Nanobody mutations against a DUF7718 family protein

The target was a DUF7718 family protein from Actinomycetes.

Target sequence: MSGQTTPEAQYKPPPESACDVQVLPIELTETDRLHIRMAIYRGKIVDFAIMQLSVRDDGEEVHVARIDCCHGTVHRHQYDRRGRDVYERREIVAIPATDGWEVVDAAYAEASETMFNEWEENLRRWRQ

Starting nanobody sequence: EVQLVESGGGLVQAGGSLRLSCVASGIDISRSILAWYRQPPGNERDWVATIAFGHISLADSVKGRFTVSRDNAKNTLYLQMNSLEPEDTATYYCWDPNNLIWGQGTLVTVSS

The two are predicted to dock like this:
Amino acid sequence: MSGQTTPEAQYKPPPESACDVQVLPIELTETDRLHIRMAIYRGKIVDFAIMQLSVRDDGEEVHVARIDCCHGTVHRHQYDRRGRDVYERREIVAIPATDGWEVVDAAYAEASETMFNEWEENLRRWRQ
Amino acid sequence: EVQLVESGGGLVQAGGSLRLSCVASGIDISRSILAWYRQPPGNERDWVATIAFGHISLADSVKGRFTVSRDNAKNTLYLQMNSLEPEDTATYYCWDPNNLIWGQGTLVTVSS
Repeated sequence: MSGQTTPEAQYKPPPESACDVQVLPIELTETDRLHIRMAIYRGKIVDFAIMQLSVRDDGEEVHVARIDCCHGTVHRHQYDRRGRDVYERREIVAIPATDGWEVVDAAYAEASETMFNEWEENLRRWRQ
Repeated sequence: EVQLVESGGGLVQAGGSLRLSCVASGIDISRSILAWYRQPPGNERDWVATIAFGHISLADSVKGRFTVSRDNAKNTLYLQMNSLEPEDTATYYCWDPNNLIWGQGTLVTVSS
């Protein structure tokens, strides 16, 4: 039960229709990819997702790891072979409801660097 | 201040070749992610290629025809375009996604 509506507002980026949305695919190996999706509004990154994907023998892409900023935090997922998130959305940084885009914009470069530096370890964890 | 300046565009006949350059300042391209995009007349920008930490990715439409390289001493990214087709006509842009900096673009026109 809650008599409160949304007293603790979460950060909401501008709608995608108002943003310049860019997708940057990166081929790490013949079977391993990073996919960077950015929503850009007035010269700032207001939302992003950096996904690590592996292509299975049947051509299906499976998620290995991800850093994204849904639900009011910048957070990290680590998937296993069953598709379960074994990190259970590990928080990196909270996004303030007001002017949270500053946190998102500042977090993007480090998040992308993390995924580039750690993709092989992420894949090892996925295989376990 | 980060700046990207493209050059090397021009008019070329189908089947021809061009090499585009993107000279960077204010960043070290050996430690950067950079991308080539193109905007055909009357259309949105399309991703063409990325170089990221030694990994090169190319759009399917240009694989086998375009290659990417860098000269770290000149802080310059290259796009070598071979076997050009009229559909490759576009303004080509260099982009730094970390700083959200686009170059001014260089026009490539491929005549049939």

All structures and outcomes here were computed rather than measured, with each effect judged from a predicted interface.

Step 1 mutated binder Ala52 to Tyr, Pro97 to Arg and Leu100 to Arg. The predicted effect on binding, judged against the starting design, was a large reduction. Ala52 had rested against target Ile26 and Phe116, Pro97 against target Leu24 and Met38, and Leu100 against target Ile40, Lys44 and Ile45. The variant could not be placed reliably, but these mostly nonpolar surfaces may have been poor hosts for a bulky ring and two charges. The starting design remained the parent, the best design so far.

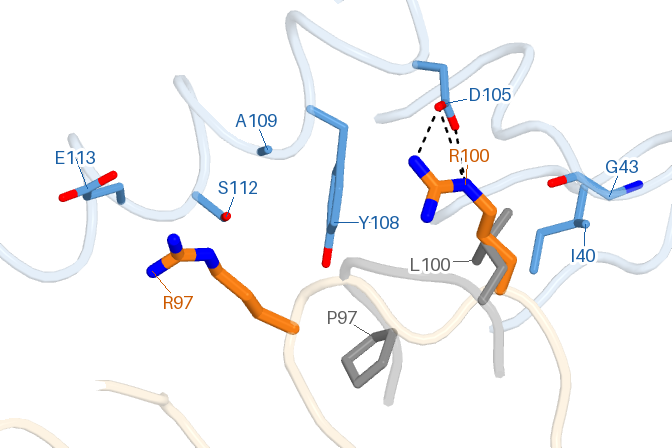
Leu100 to Arg and Pro97 to Arg near target Ile40, Asp105 and Tyr108, with old side chains gray, new ones orange and target residues blue. Only one of the repeated predictions is pictured each time, with dashes for its possible hydrogen bonds; the description keeps to bonds found in a majority of the models.

Step 2, Ala35 to His, Phe53 to Leu and Ser57 to Gly, was predicted to strongly disfavor complex formation. In the parent, Ala35 grazed target Leu24, Phe53 lay against target Phe116, and Ser57 hydrogen bonded to the backbone of target Glu27. No dependable model of the new complex emerged, so the cause stayed open.

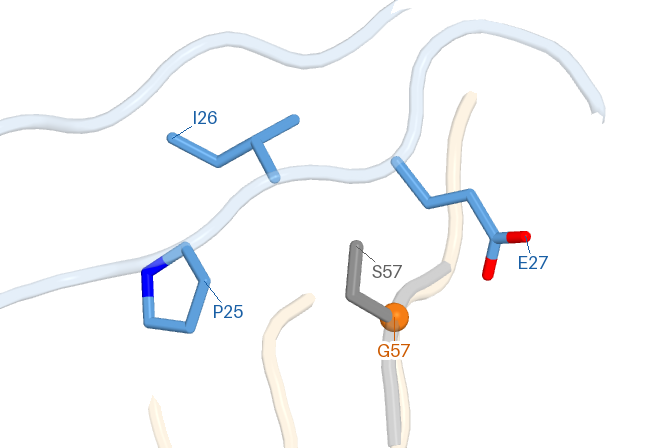
Ser57 to Gly beside target Pro25, Ile26 and Glu27, with the variant laid onto the parent's pose.

Step 3 introduced Arg31 to Gly, His55 to Tyr and Pro97 to Asn, and the computed verdict for binding was improvement. In CDR2, Tyr55 gave up the histidine's hydrogen bond to the backbone of target Leu28, but still touched that residue, reached target Phe116 and hydrogen bonded to target Trp119. In CDR3, Asn97 kept the contacts with target Leu24 and Met38 and added a hydrogen bond to target Tyr108, although binder Trp95 lost target Met38. Position 31 had no steady contact before or after. Either new bond could have helped, and all three mutations were carried forward.

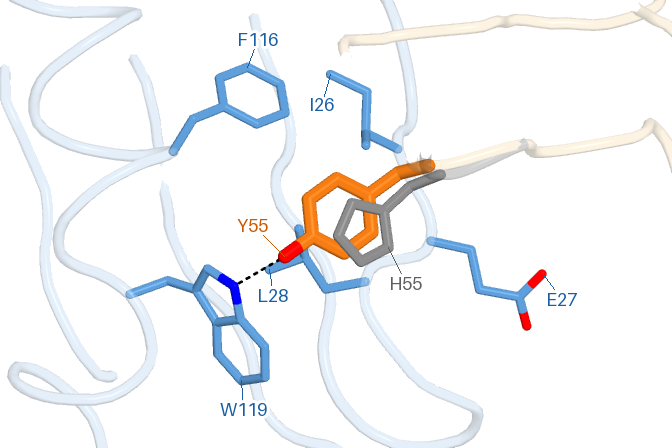
His55 to Tyr near target Leu28, Phe116 and Trp119.

Step 4, Phe53 to Ile, Ser57 to Gly and Leu100 to Phe, appeared highly detrimental to predicted binding, and the variant had no trustworthy placement. As in step 2, it removed both the ring facing target Phe116 and the serine beside target Ile26 and Glu27. Glycine may have loosened CDR2, though a larger residue against target Ile40 and Ile45 could also have hurt.

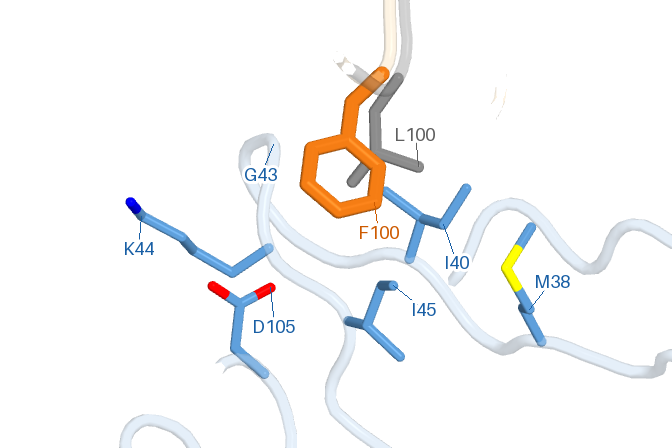
Leu100 to Phe near target Ile40, Lys44 and Ile45, with the variant laid onto the parent's pose.

Step 5 combined Thr50 to Asn, Ser57 to Gln and Leu100 to Ile, and its predicted binding outlook was negative. Asn50 hydrogen bonded to the target backbone at Pro25, and Gln57 did so at Ile26 and Glu27. Ile100 left target Ile40 and Lys44 for target Tyr108 and Ala109. Meanwhile binder Ala52 and Tyr55 lost target Phe116, and the bond to target Trp119 disappeared. The added bonds along the target strand apparently did not repay those losses.

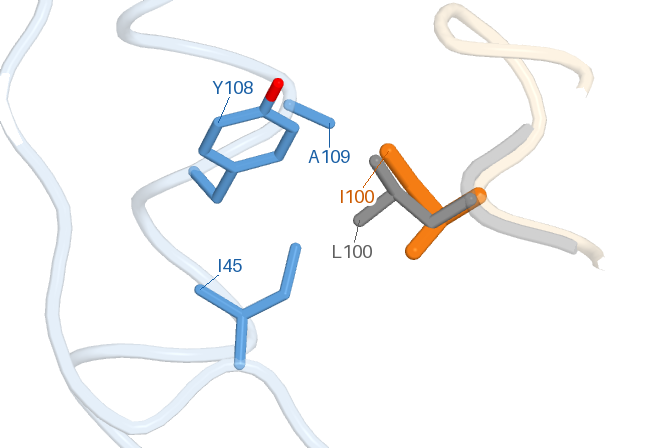
Leu100 to Ile near target Ile45, Tyr108 and Ala109, with the parent laid onto the new pose.

Step 6 changed Ile33 to Val, Tyr55 to Asn and Asn97 to Leu. The modelled effect on binding was a large reduction. Val33 kept target Phe116 and added target Ile26, but Asn55 touched only target Glu27, abandoning target Leu28, Phe116 and Trp119. Leu97 still met target Leu24 and Met38, yet its side chain could not hydrogen bond to target Tyr108. Losing the ring at 55, the amide at 97 or both was the likely cost.

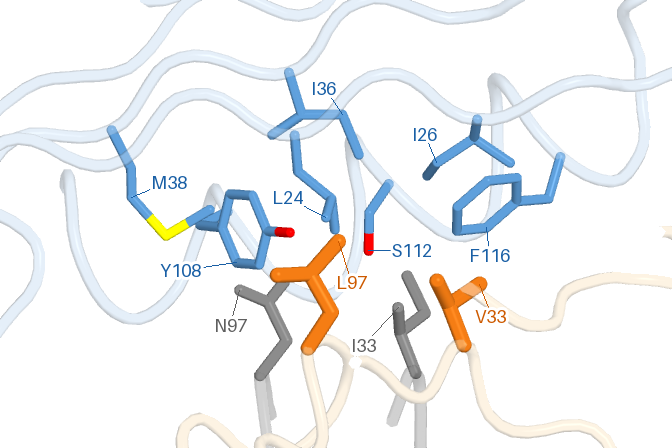
Asn97 to Leu and Ile33 to Val among target Leu24, Ile26, Met38, Tyr108 and Phe116.

Step 7, Ala35 to Leu and Ile56 to Gln, was predicted to disfavor complex formation. Leu35 made fuller contact with target Leu24 than alanine had, while position 56 only brushed target Glu27 in either form. The contacts did not explain the decline.

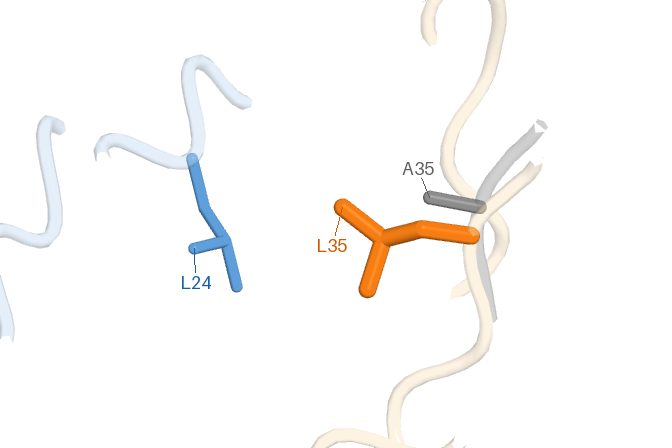
Ala35 to Leu beside target Leu24.

When step 8 introduced Thr50 to Trp and Asn97 to Phe, the computed verdict for binding was impairment. Trp50 spread from target Leu24 onto target Pro25 and Ile26, and Phe97 gained target Gln22 but lost the bond to target Tyr108. Binder Trp47 came off target Pro25, and binder Trp95 off target Ile40. The larger rings seemed to make their contacts at their neighbors' expense.

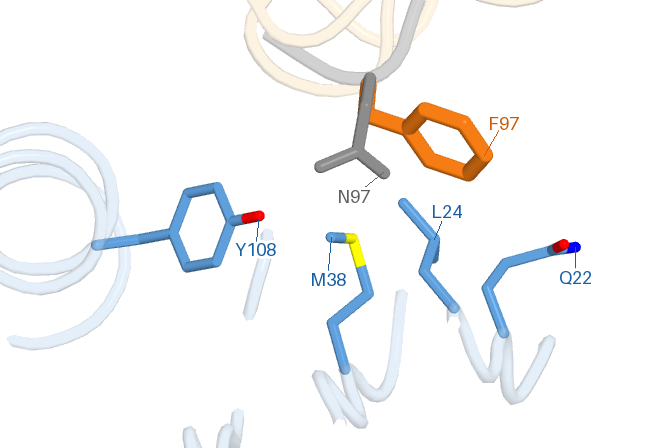
Asn97 to Phe near target Gln22, Leu24, Met38 and Tyr108.

Step 9, Phe53 to Trp, Tyr55 to Met and Ser57 to Trp, appeared severely detrimental to modelled binding. It replaced CDR2 residues that together had engaged target Ile26, Glu27, Leu28, Phe116 and Trp119. The new arrangement was too uncertain to read, although tryptophan may have been too large for the serine's place against the target backbone.

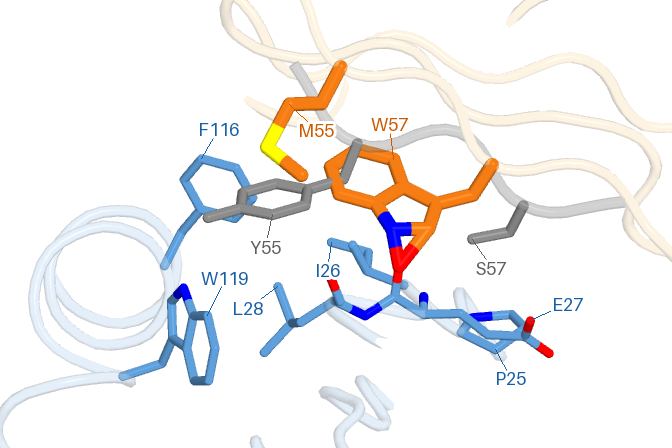
Ser57 to Trp and Tyr55 to Met near target Ile26, Glu27, Leu28 and Trp119.

Step 10 combined Ile33 to Leu, Ala52 to Val and Phe53 to Arg, and its predicted binding outlook was positive. Leu33 shifted from target Phe116 to target Leu24, while Val52 touched target Ile26 as well as Phe116. Arg53 stayed against target Phe116 and added a salt bridge with target Glu113 and a hydrogen bond to target Asn117. Arginine plausibly suited this helix because its long stem can cover a ring while its charged tip reaches polar neighbors. No mutation was tested alone, and all three entered the new parent.

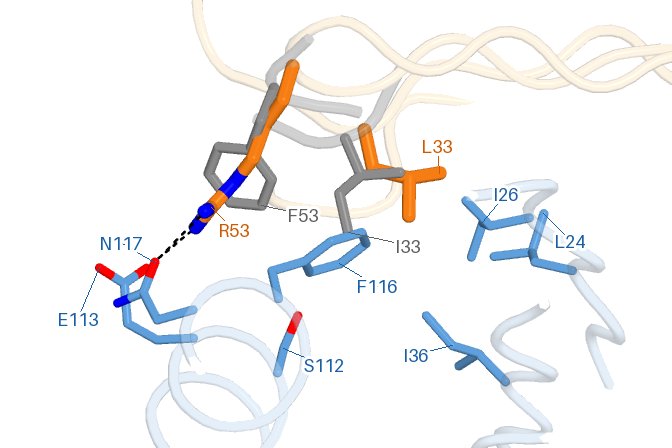
Ile33 to Leu and Phe53 to Arg near target Leu24, Glu113, Phe116 and Asn117.

Step 11 changed Ser57 to Asp and Trp95 to Ser, and the predicted effect on binding was a reduction. Asp57 kept the backbone bond to target Glu27 and formed a salt bridge with target Arg33, but put its negative charge close to that glutamate. Ser95 lost the tryptophan's contact with target Ile40, and binder Asn97 lost its bond to target Tyr108. Repulsion and lost contacts may have outweighed the gains, which included a salt bridge from binder Arg45 to target Asp20.

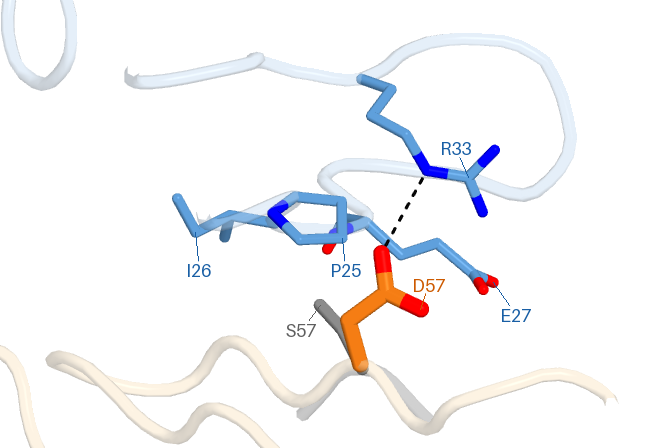
Ser57 to Asp near target Pro25, Ile26, Glu27 and Arg33.

Step 12, Ile56 to Met and Leu100 to Gln, was computed to disfavor complex formation. Position 56 remained at the fringe of target Glu27. Gln100 kept target Ile40 and Ile45 but lost target Lys44, and binder Trp95 took over target Leu24 and Met38 from binder Asn97. A polar amide was probably a poorer partner than leucine for the two isoleucines.

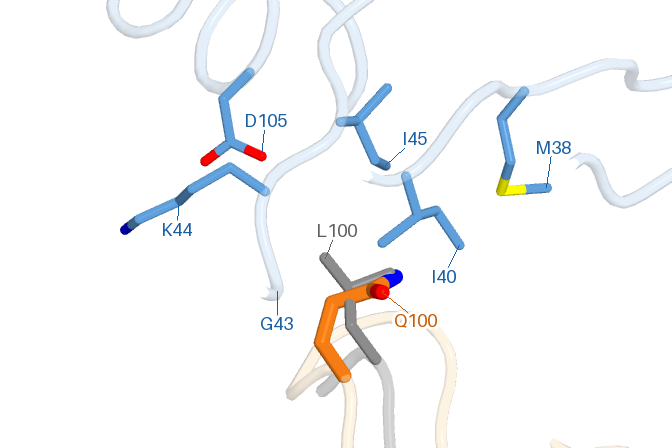
Leu100 to Gln near target Ile40, Lys44 and Ile45.

Step 13 introduced Leu33 to Ile and Tyr55 to His, and the computed verdict for binding was improvement. Both mutations restored starting residues, now alongside Val52 and Arg53. Ile33 touched target Ile26 as well as Leu24. His55 kept target Leu28 and Phe116, trading the bond to target Trp119 for one to the backbone of target Leu28. Binder Ala35 gained target Leu24 and binder Arg45 gained target Gln22, while binder Tyr37 lost its hydrogen bond to that glutamine. A closer fit along the target strand may explain the gain, and this variant became the parent.

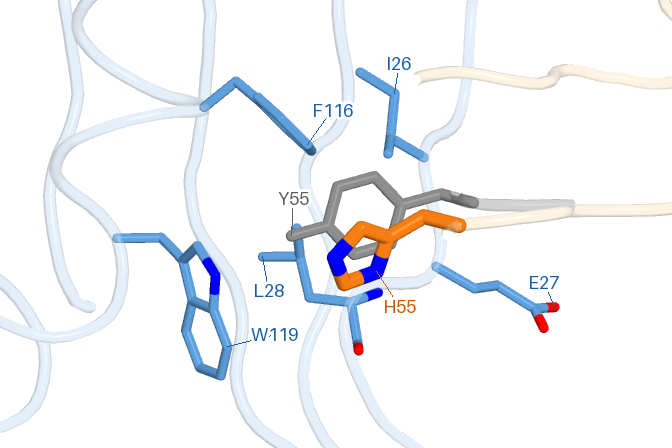
Tyr55 to His near target Leu28, Phe116 and Trp119.

Step 14, Ile33 to Phe and Asn97 to Tyr, appeared strongly detrimental to predicted binding. Phe33 left target Leu24 and reached Ser112, Glu113 and Phe116 on the target helix. Tyr97 lay against target Leu24 and Met38 but lacked the hydrogen bonds that the parent's Asn97 made to target Tyr108 and Ser112. The rings may have been too bulky for the space between strand and helix.

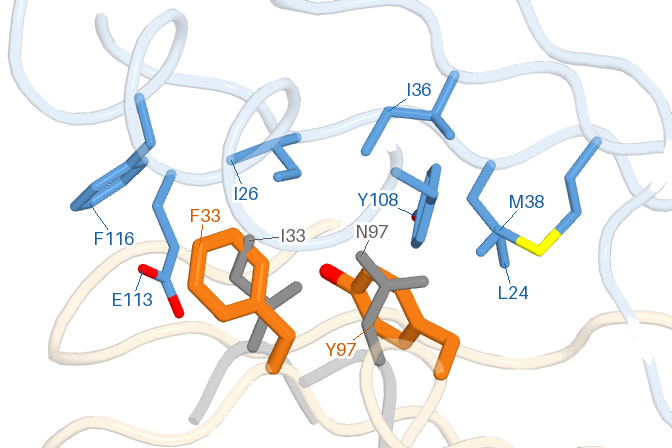
Asn97 to Tyr and Ile33 to Phe among target Leu24, Ile26, Met38, Tyr108 and Phe116.

Step 15 combined Ser32 to Asn, Ile33 to Leu and His55 to Tyr, and its predicted binding outlook was negative. Position 32 made no lasting contact in either form. Leu33 lost target Ile26, and Tyr55 again bonded to target Trp119 instead of the backbone of target Leu28. This largely reversed step 13 and supported Ile33 and His55 as a pair, without separating their contributions.

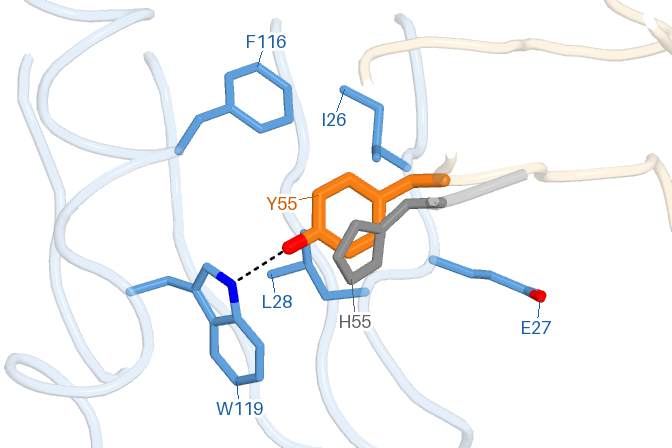
His55 to Tyr beside target Ile26, Leu28, Phe116 and Trp119.

Step 16 changed Ala35 to Phe, Val52 to Pro and Asn97 to Asp. The modelled effect on binding was a large reduction, and the nanobody sat differently on the target. Phe35 met target Phe116 instead of Leu24, and Pro52 lost the valine's contacts with target Ile26 and Phe116. Asp97 retained target Tyr108 but lost target Leu24 and Ser112. Bulk at 35 or a constrained backbone at 52 could have driven the shift, though the new charge could not be excluded.

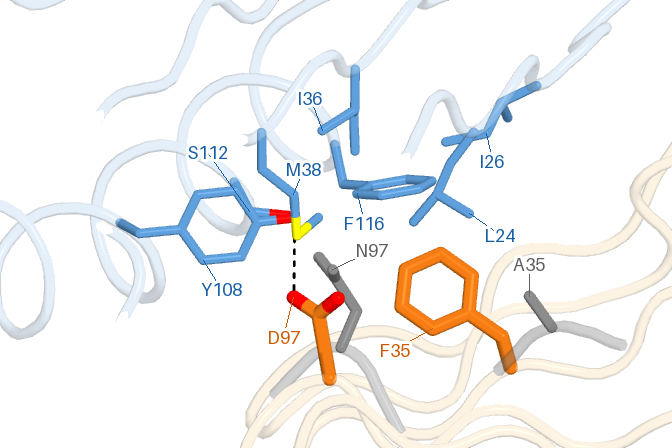
Asn97 to Asp and Ala35 to Phe near target Leu24, Tyr108, Ser112 and Phe116.

The best design was the one from step 13. It had a confidently modelled interface and was predicted to bind far better than the start, from which it differed by Arg31 to Gly, Ala52 to Val, Phe53 to Arg and Pro97 to Asn.

Final sequence: EVQLVESGGGLVQAGGSLRLSCVASGIDISGSILAWYRQPPGNERDWVATIVRGHISLADSVKGRFTVSRDNAKNTLYLQMNSLEPEDTATYYCWDNNNLIWGQGTLVTVSS

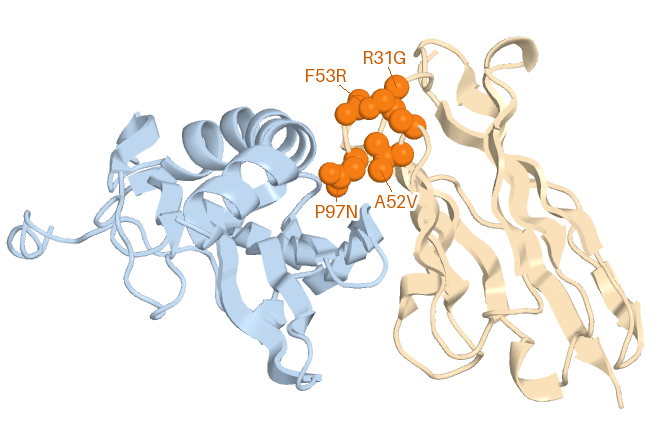
The whole final complex, with the target pale blue, the binder pale orange and the side chains that differ from the start as orange spheres.

The predictions favored a binder that followed the target strand from Gln22 to Leu28 while holding the target helix from Tyr108 to Asn117. On the binder, that meant compact branched residues, Ile33 and Val52, over the patch formed by target Leu24, Ile26 and Phe116, with Thr50, His55 and Ser57 hydrogen bonding to the strand's backbone. Toward the helix, the favored designs had side chains that both made close contact and hydrogen bonded: Arg53 at target Phe116 and Asn117, and Asn97 at target Tyr108 and Ser112. Hydrophobic binder Trp95 and Leu100 covered target Met38 and Ile45. The framework also took part, with binder Tyr37, Arg45 and Trp102 at target Gln22, binder Trp47 at target Pro25, and binder Lys63 pairing with target Glu27.

The predictions disfavored binders with larger residues at 35 or 50, any tested replacement of Ser57, Asn97 or Leu100, loss of the ring at 55 or 95, and tyrosine or proline at 52. These mutations all came in combinations, so each warning is an inference. Added contacts often failed to help when they came at the cost of existing ones on the helix.